Researcher: The target is a YdhG-like domain-containing protein from Plantibacter, possibly just one domain of it, and the binder is an antibody Fv.

Target: MTSAEVDAYLDSLSHQLKPVVVRLREAIMASDEGFSEHLKWKAPSFVYAGEDRVTFALHPANRIRIVLHRGVQRRADADGFRFEDPSGLVVWAAPDRGVVTFASVEAAADAEAALLELIGRWVRA

Starting design: VH: QVQLVQSGAEVKKPGASVKVSCRASGYNLSKYLTSWVRQAPGQGLEWMGWIYLKAKLTDYSQKLQGRVTMTTDTSTNTVYMELRTLQSDDTAVYYCARRIRYYTTGSKKSPDFVWGQGTTVTVSS VL: DVVMTQSPLSLPVTLGQPASISCRSSQSLLDEDGNSYLNWFQQGPGQSPRRLIYKGSNRASGVPDRFSGSGSGTDFTLKISRVEAEDVGVYYCMQDMLVPPTFGGGTKVEIK

In silico complex, binder last:
Amino acid sequence: MTSAEVDAYLDSLSHQLKPVVVRLREAIMASDEGFSEHLKWKAPSFVYAGEDRVTFALHPANRIRIVLHRGVQRRADADGFRFEDPSGLVVWAAPDRGVVTFASVEAAADAEAALLELIGRWVRA
Amino acid sequence: QVQLVQSGAEVKKPGASVKVSCRASGYNLSKYLTSWVRQAPGQGLEWMGWIYLKAKLTDYSQKLQGRVTMTTDTSTNTVYMELRTLQSDDTAVYYCARRIRYYTTGSKKSPDFVWGQGTTVTVSS
Amino acid sequence: DVVMTQSPLSLPVTLGQPASISCRSSQSLLDEDGNSYLNWFQQGPGQSPRRLIYKGSNRASGVPDRFSGSGSGTDFTLKISRVEAEDVGVYYCMQDMLVPPTFGGGTKVEIK
């Protein structure tokens, strides 16, 4: 899939935090040459090392959720997987699946650097 | 104490521009999002857009895109809203507002805003 | 845009009697956590708007308990259990879930 698909999605997006969604998408793509992007679950999703690892969830339109995951299939190492996360940004549903939520422009924009650092560590885990 | 003080009333002819100021006191406007809303005589409120200088982000209502610009002057702690190509239906009271609380998951505190006193703009030939 | 429809547009009331204002949204305001992002505001003559209710039914700080909000999704009601003289003004519903945030046309409350 190509960035043109994601560009078209973002151009038509109706979201209260849209400028930050656009900013964060650009920042993630710029953060590492190993990222590619496409749409998954009707939202921008970022692929690293052949797998979807970071996916936006933009419903409802009053907040941004960023899902950290290791794809839809359970991996063979799921029981032994460990990831240290000192950021405080993530609510973890499992050791390898968590959600970052921003409910304001300020919170999302101000957390960009910390989010990018978190994502960089996450995709290399 | 957080306060927003707006410039005085203005009378304009169709085709002109108006620039309304909103001076913040009690906080650094560059660290917080400022919203603009207007209210035509006898009608409800209409959202115009917002500016968040810290992240260099703006968002404008689609109806006003291309005619509205929001800027800041940090030396005077002031936000400006400029509306160009004025028409008679732009006659309204214009308000700036700053959020002091926002929705959070599980929060029992209400979202709240500090409002400017309003600036009446009258567009007549 | 999400259309917010209020009724009635004008509501003459008698002091001490209940009043009820209706608001309908053209789209659901309900999120996956069960919150409905519907606000009620009051605007007195010559004043800035004041929030009364948020998330459909939660009373904002300092708002008297005679004000209550109910409803979910698309249909919402603001009730004043006993109208007082200070309750005159225009009441607006407002959604802040979908872009752009939109307001109802207002309901003018007057004492008969």

Where is the site?

Modeller: It spans a loop at S14 to L17, helical P19, V20 and R23, a basic stretch from P60 to R65, and a helix carrying V105, E106 and D110. Numbering is sequential along each chain, and binder residues are marked VH or VL. All structures and binding effects here are computer predictions, not laboratory measurements.

Researcher: The first design is VL D33E+V99S. VL D33 pairs with R63 and R65, while VL V99 rests against S14, H15 and Q16.

Modeller: It scores far above the start and becomes the current lead. VL E33 keeps both salt bridges, and VL S99 retains a backbone hydrogen bond to S14. Longer acidic reach or a polar side chain beside that loop may help, though the contacts hardly change.

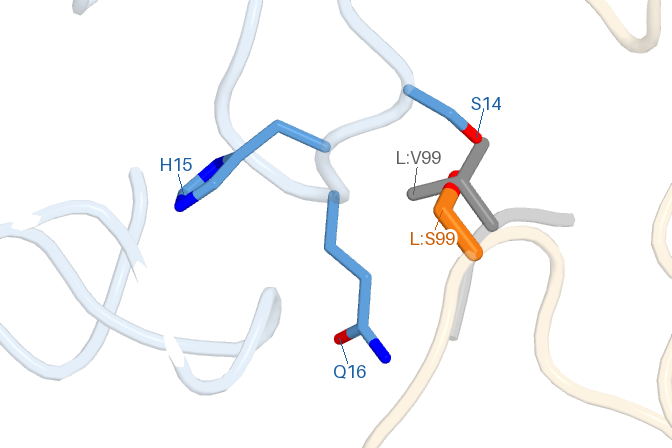
VL V99S beside S14, H15 and Q16, with the old side chain gray, the new orange and the target blue. The close-ups each come from a single predicted structure, whose polar contacts are dashed; the discussion ignores those that don't recur across predictions.

Researcher: What about VL Y37F+D96V? The tyrosine touches N62 and hydrogen-bonds to R63; the aspartate has backbone hydrogen bonds with Q16 and N62.

Modeller: It ranks far worse, with no reliable pose. Phenylalanine lacks the hydroxyl and valine is nonpolar, so both may suit this polar patch poorly.

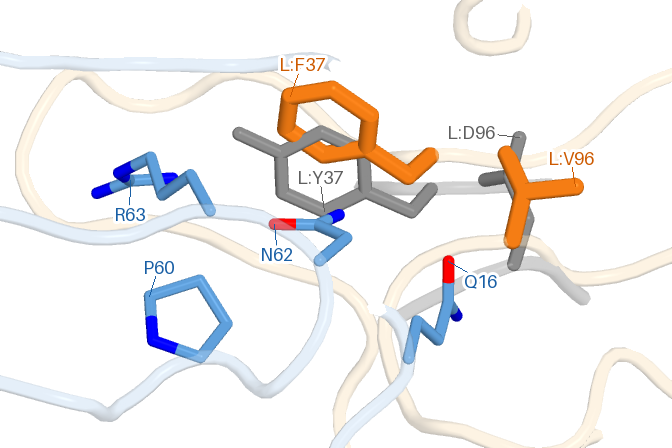
VL Y37F+D96V overlaid on the earlier pose, near Q16, N62 and R63.

Researcher: And VH L33V+T104S+T105S? The leucine lies against V105 and E106; neither threonine has a stable contact.

Modeller: Predicted binding is much weaker, and the placement is uncertain. The threonines might support their loop's shape, but these mutations can't be separated.

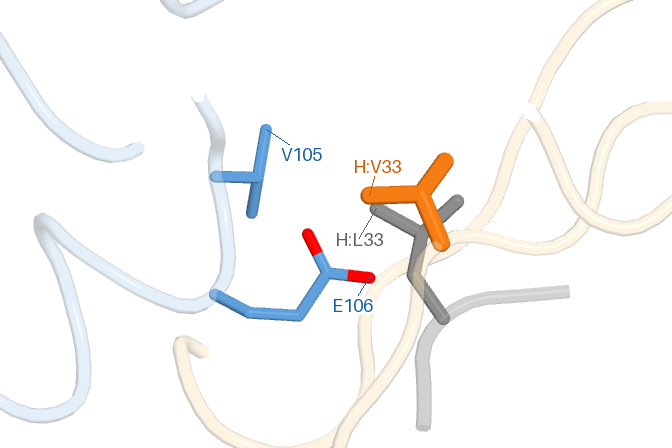
VH L33V overlaid on the earlier pose, beside V105 and E106.

Researcher: Take VH L57Y+T58R with VL D96E+L98Q. VH L57 covers P19 and V20, VH T58 grazes P19, and both VL residues make backbone hydrogen bonds with Q16.

Modeller: The set is computed to be strongly unfavorable, leaving no dependable pose. Larger side chains may crowd the surface around P19.

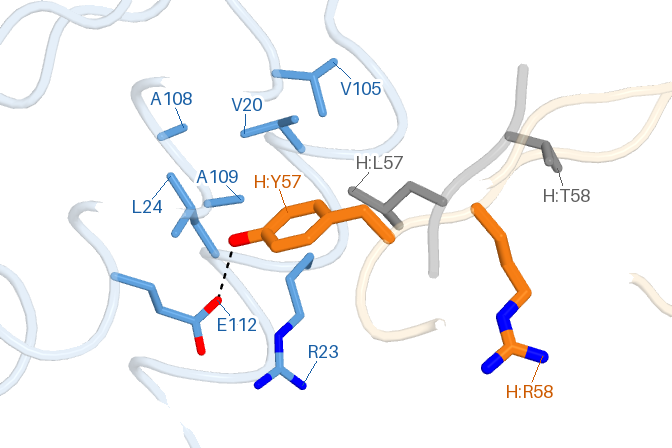
VH L57Y+T58R near V20, R23 and A109.

Researcher: How about VH W50E with VL E32N+L98H+S99H? The tryptophan covers P19 and V105, the glutamate pairs with R65, and the other two bond to Q16 and S14.

Modeller: It scores below the current lead. The histidines hydrogen-bond to S14 and H15, but VH E50 only brushes P19, VL N32 forms no salt bridge, and the shifted binder loses hydrogen bonds to E106 and D110. Giving up hydrophobic cover and charge pairing probably outweighs the gains.

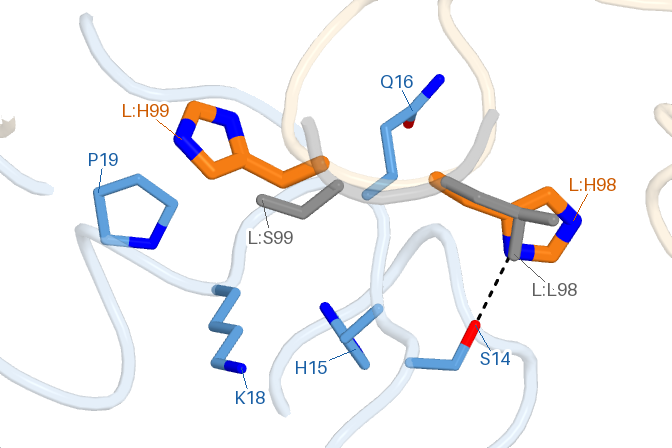
VL L98H+S99H near S14, H15 and P19, with the old binder overlaid on the new pose.

Researcher: Consider VH L33N with VL E32S+M97Y. These positions contact V105 and E106, R65, and P60 and A61, respectively.

Modeller: That ranks far worse and yields no trustworthy pose. Plausible costs are a polar group against V105, a missing acid and a bulky ring beside P60.

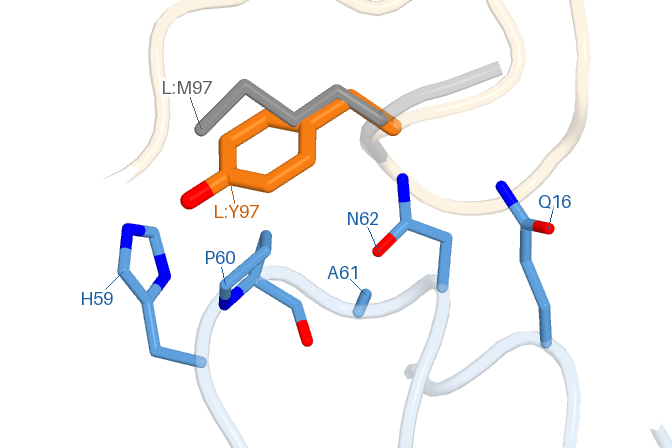
VL M97Y overlaid on the earlier pose, near P60, A61 and N62.

Researcher: What of VH L33V+R101S+S110W with VL E32D? VH L33 meets V105 and E106, VL E32 pairs with R65, and the others lack steady contacts.

Modeller: It is computed to be favorable and becomes the current lead. VH V33 preserves the leucine's contacts, and VL D32 reaches both R63 and R65. Elsewhere, VH R99 gains a salt bridge to E106 and VH Y103 meets A103. Better charge pairing may explain it. Valine is evidently tolerated, which casts suspicion on the earlier threonine mutations.

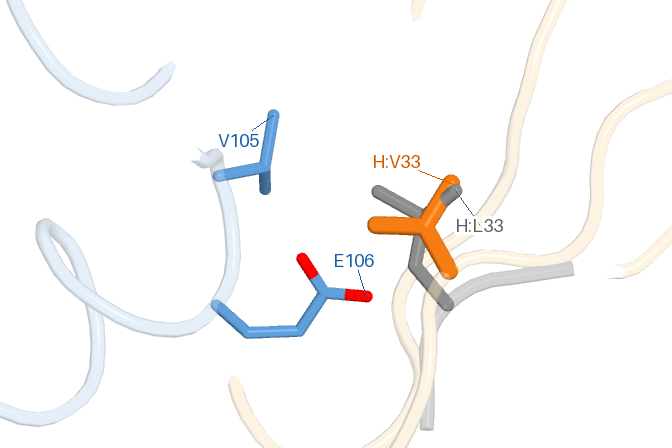
VH L33V beside V105 and E106.

Researcher: And VL Y37H+D96G, at the positions that hydrogen-bond to R63, Q16 and N62?

Modeller: The pair is predicted to be very harmful, with no convincing pose. Histidine may fall short of R63, and glycine may loosen the loop.

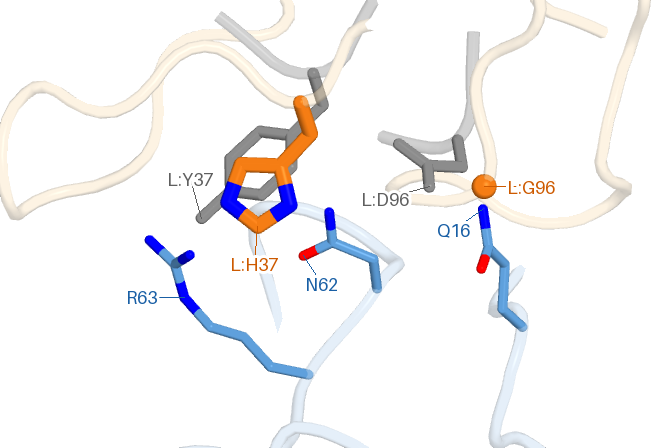
VL Y37H+D96G overlaid on the earlier pose, near Q16, N62 and R63.

Researcher: Next is VH R99S+T105S with VL M97F. The arginine pairs with E106, the threonine has no regular partner, and the methionine sits against P60.

Modeller: It scores below the current lead. The salt bridge disappears, VL F97 only skims Q16 and N62, and the binder moves, taking VH V33 off V105 and E106. VH K54 pairs with E106 instead, apparently without compensating.

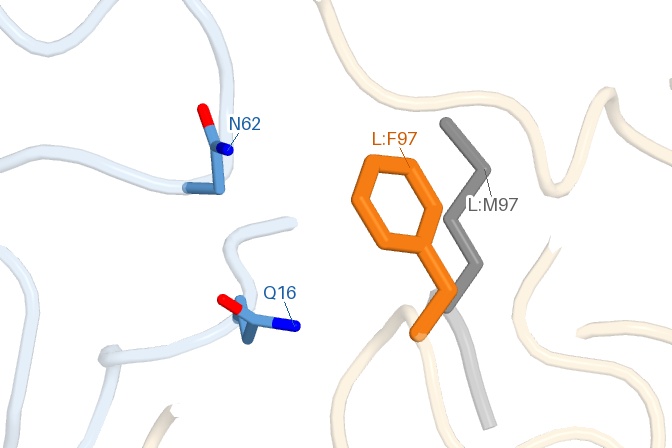
VL M97F near Q16 and N62, with the old binder overlaid on the new pose.

Researcher: What about VH K54R+L57W with VL D31Q+D96K? VH K54 pairs with D110, VH L57 covers P19, V20 and R23, VL D31 pairs with R63, and VL D96 bonds to Q16 and N62.

Modeller: Predicted binding is far weaker, and no pose is secure. Removing two acids and adding a lysine near the basic stretch is a likely cost, as is tryptophan's bulk.

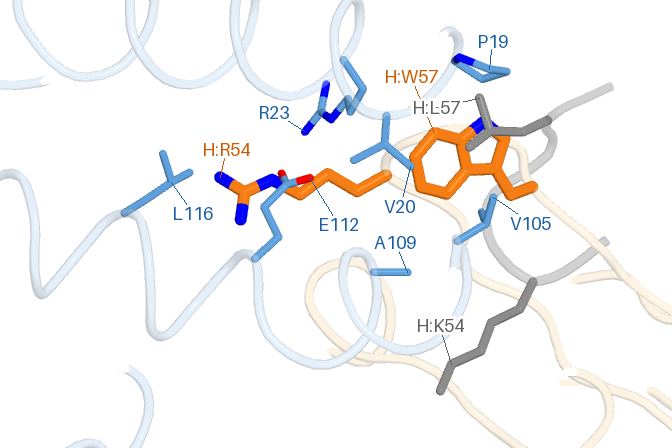
VH K54R+L57W near P19, V20, R23 and A109.

Researcher: And VH Y103N+T104M with VL D32W? The tyrosine lies on A103 and S104, the threonine has no lasting contact, and the aspartate bridges R63 and R65.

Modeller: It ranks much worse, without a clear placement. Tryptophan cannot form those salt bridges, and asparagine presumably offers less packing surface.

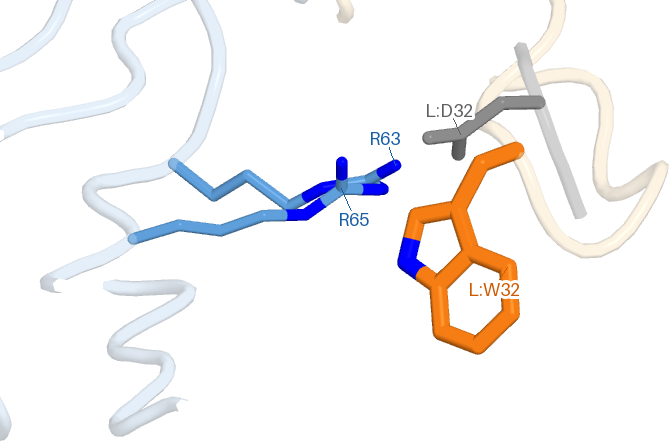
VL D32W overlaid on the earlier pose, beside R63 and R65.

Researcher: Take VH V33Y+T58Y+Y103M with VL P101S. The valine contacts V105 and E106, the tyrosine A103 and S104; the threonine grazes P19 and the proline Q16.

Modeller: This scores far below the current lead, and its pose is unresolved. Tyrosine may be too large for the valine's place, though any of the mutations could contribute.

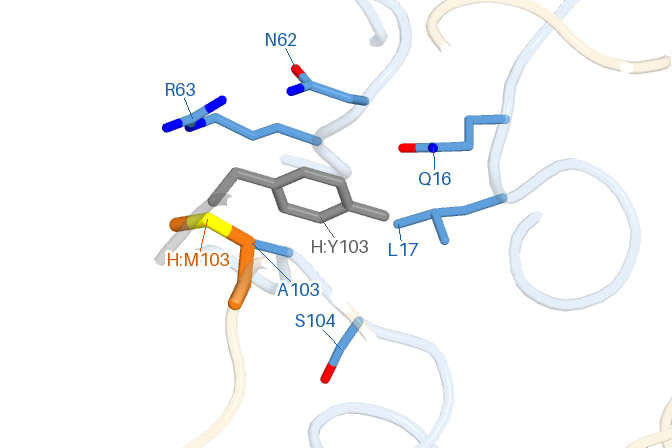
VH Y103M near N62, A103 and S104.

Researcher: How about VH R99S+Y103F, where the arginine pairs with E106 and the tyrosine meets A103 and S104?

Modeller: It is computed to be unfavorable. VH F103 moves onto V105, and VH V33 again loses its hold. Both designs containing VH R99S shift similarly, suggesting that the arginine anchors this helix.

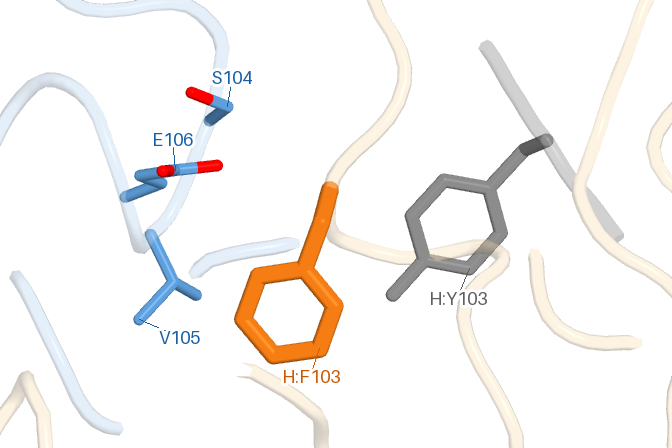
VH Y103F near S104, V105 and E106, with the old binder overlaid on the new pose.

Researcher: And VH Y52H+T104L? The tyrosine spans V105, E106 and A109 and hydrogen-bonds to D110; the threonine has no consistent contact.

Modeller: It ranks far worse. VH H52 keeps V105 and E106 but misses A109 and D110, probably because it is shorter. The VH R99 salt bridge also goes, while VH L104 finds no partner.

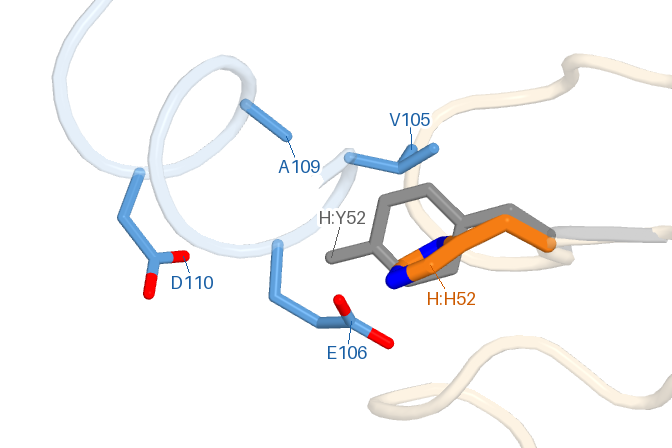
VH Y52H beside V105, E106, A109 and D110.

Researcher: What about VH S107G+K109Q with VL M97L? Only the methionine has steady contacts, touching P60 and sharing a backbone hydrogen bond with A61.

Modeller: The combination is predicted to be helpful and becomes the current lead. VL L97 stays on P60, its backbone now bonding to N62, and VH Y52 adds packing on D110. Leucine may fit more snugly, though the VH mutations, still out of contact, could act indirectly.

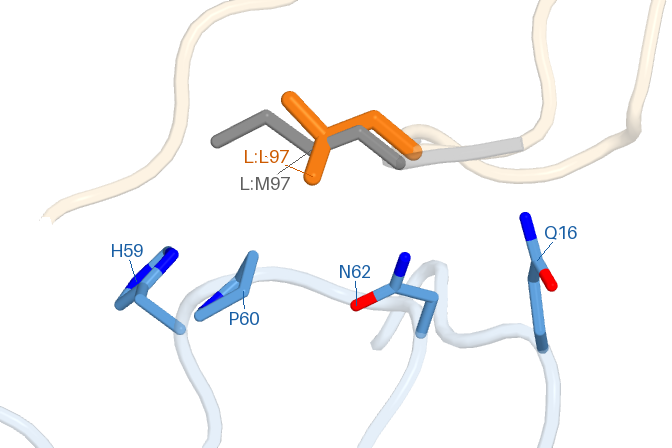
VL M97L near Q16, P60 and N62.

Researcher: Which design is best overall?

Modeller: That one, which scores far above the start with a confidently predicted interface. It carries VH L33V+R101S+S107G+K109Q+S110W and VL E32D+D33E+M97L+V99S.

Final design: VH: QVQLVQSGAEVKKPGASVKVSCRASGYNLSKYVTSWVRQAPGQGLEWMGWIYLKAKLTDYSQKLQGRVTMTTDTSTNTVYMELRTLQSDDTAVYYCARRISYYTTGGKQWPDFVWGQGTTVTVSS VL: DVVMTQSPLSLPVTLGQPASISCRSSQSLLDDEGNSYLNWFQQGPGQSPRRLIYKGSNRASGVPDRFSGSGSGTDFTLKISRVEAEDVGVYYCMQDLLSPPTFGGGTKVEIK

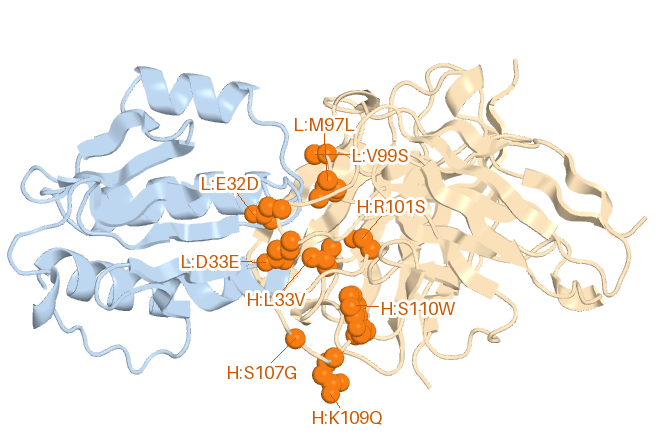
The final complex, target pale blue and binder pale orange, with changed side chains as orange spheres.

Researcher: So what does this target want?

Modeller: The predictions favor acids at VL 31 to 33 facing R63 and R65, and bases at VH 54 and 99 facing D110 and E106. Between them, VH W50, VH L57 and a compact hydrophobic residue at VH 33 cover P19 and V105. Tyrosines suit VH 52, VH 103 and VL 37, where they meet D110, A103 and R63. Leucine suits VL 97 against P60, and serine VL 99 beside S14.

They disfavor losing those charges or putting large rings at VH 33, VH 57 or VL 97. Every design replacing VL D96 or VH T104 also ranks far worse, perhaps through loop shape. Since mutations always come in groups, each single-position preference remains an inference.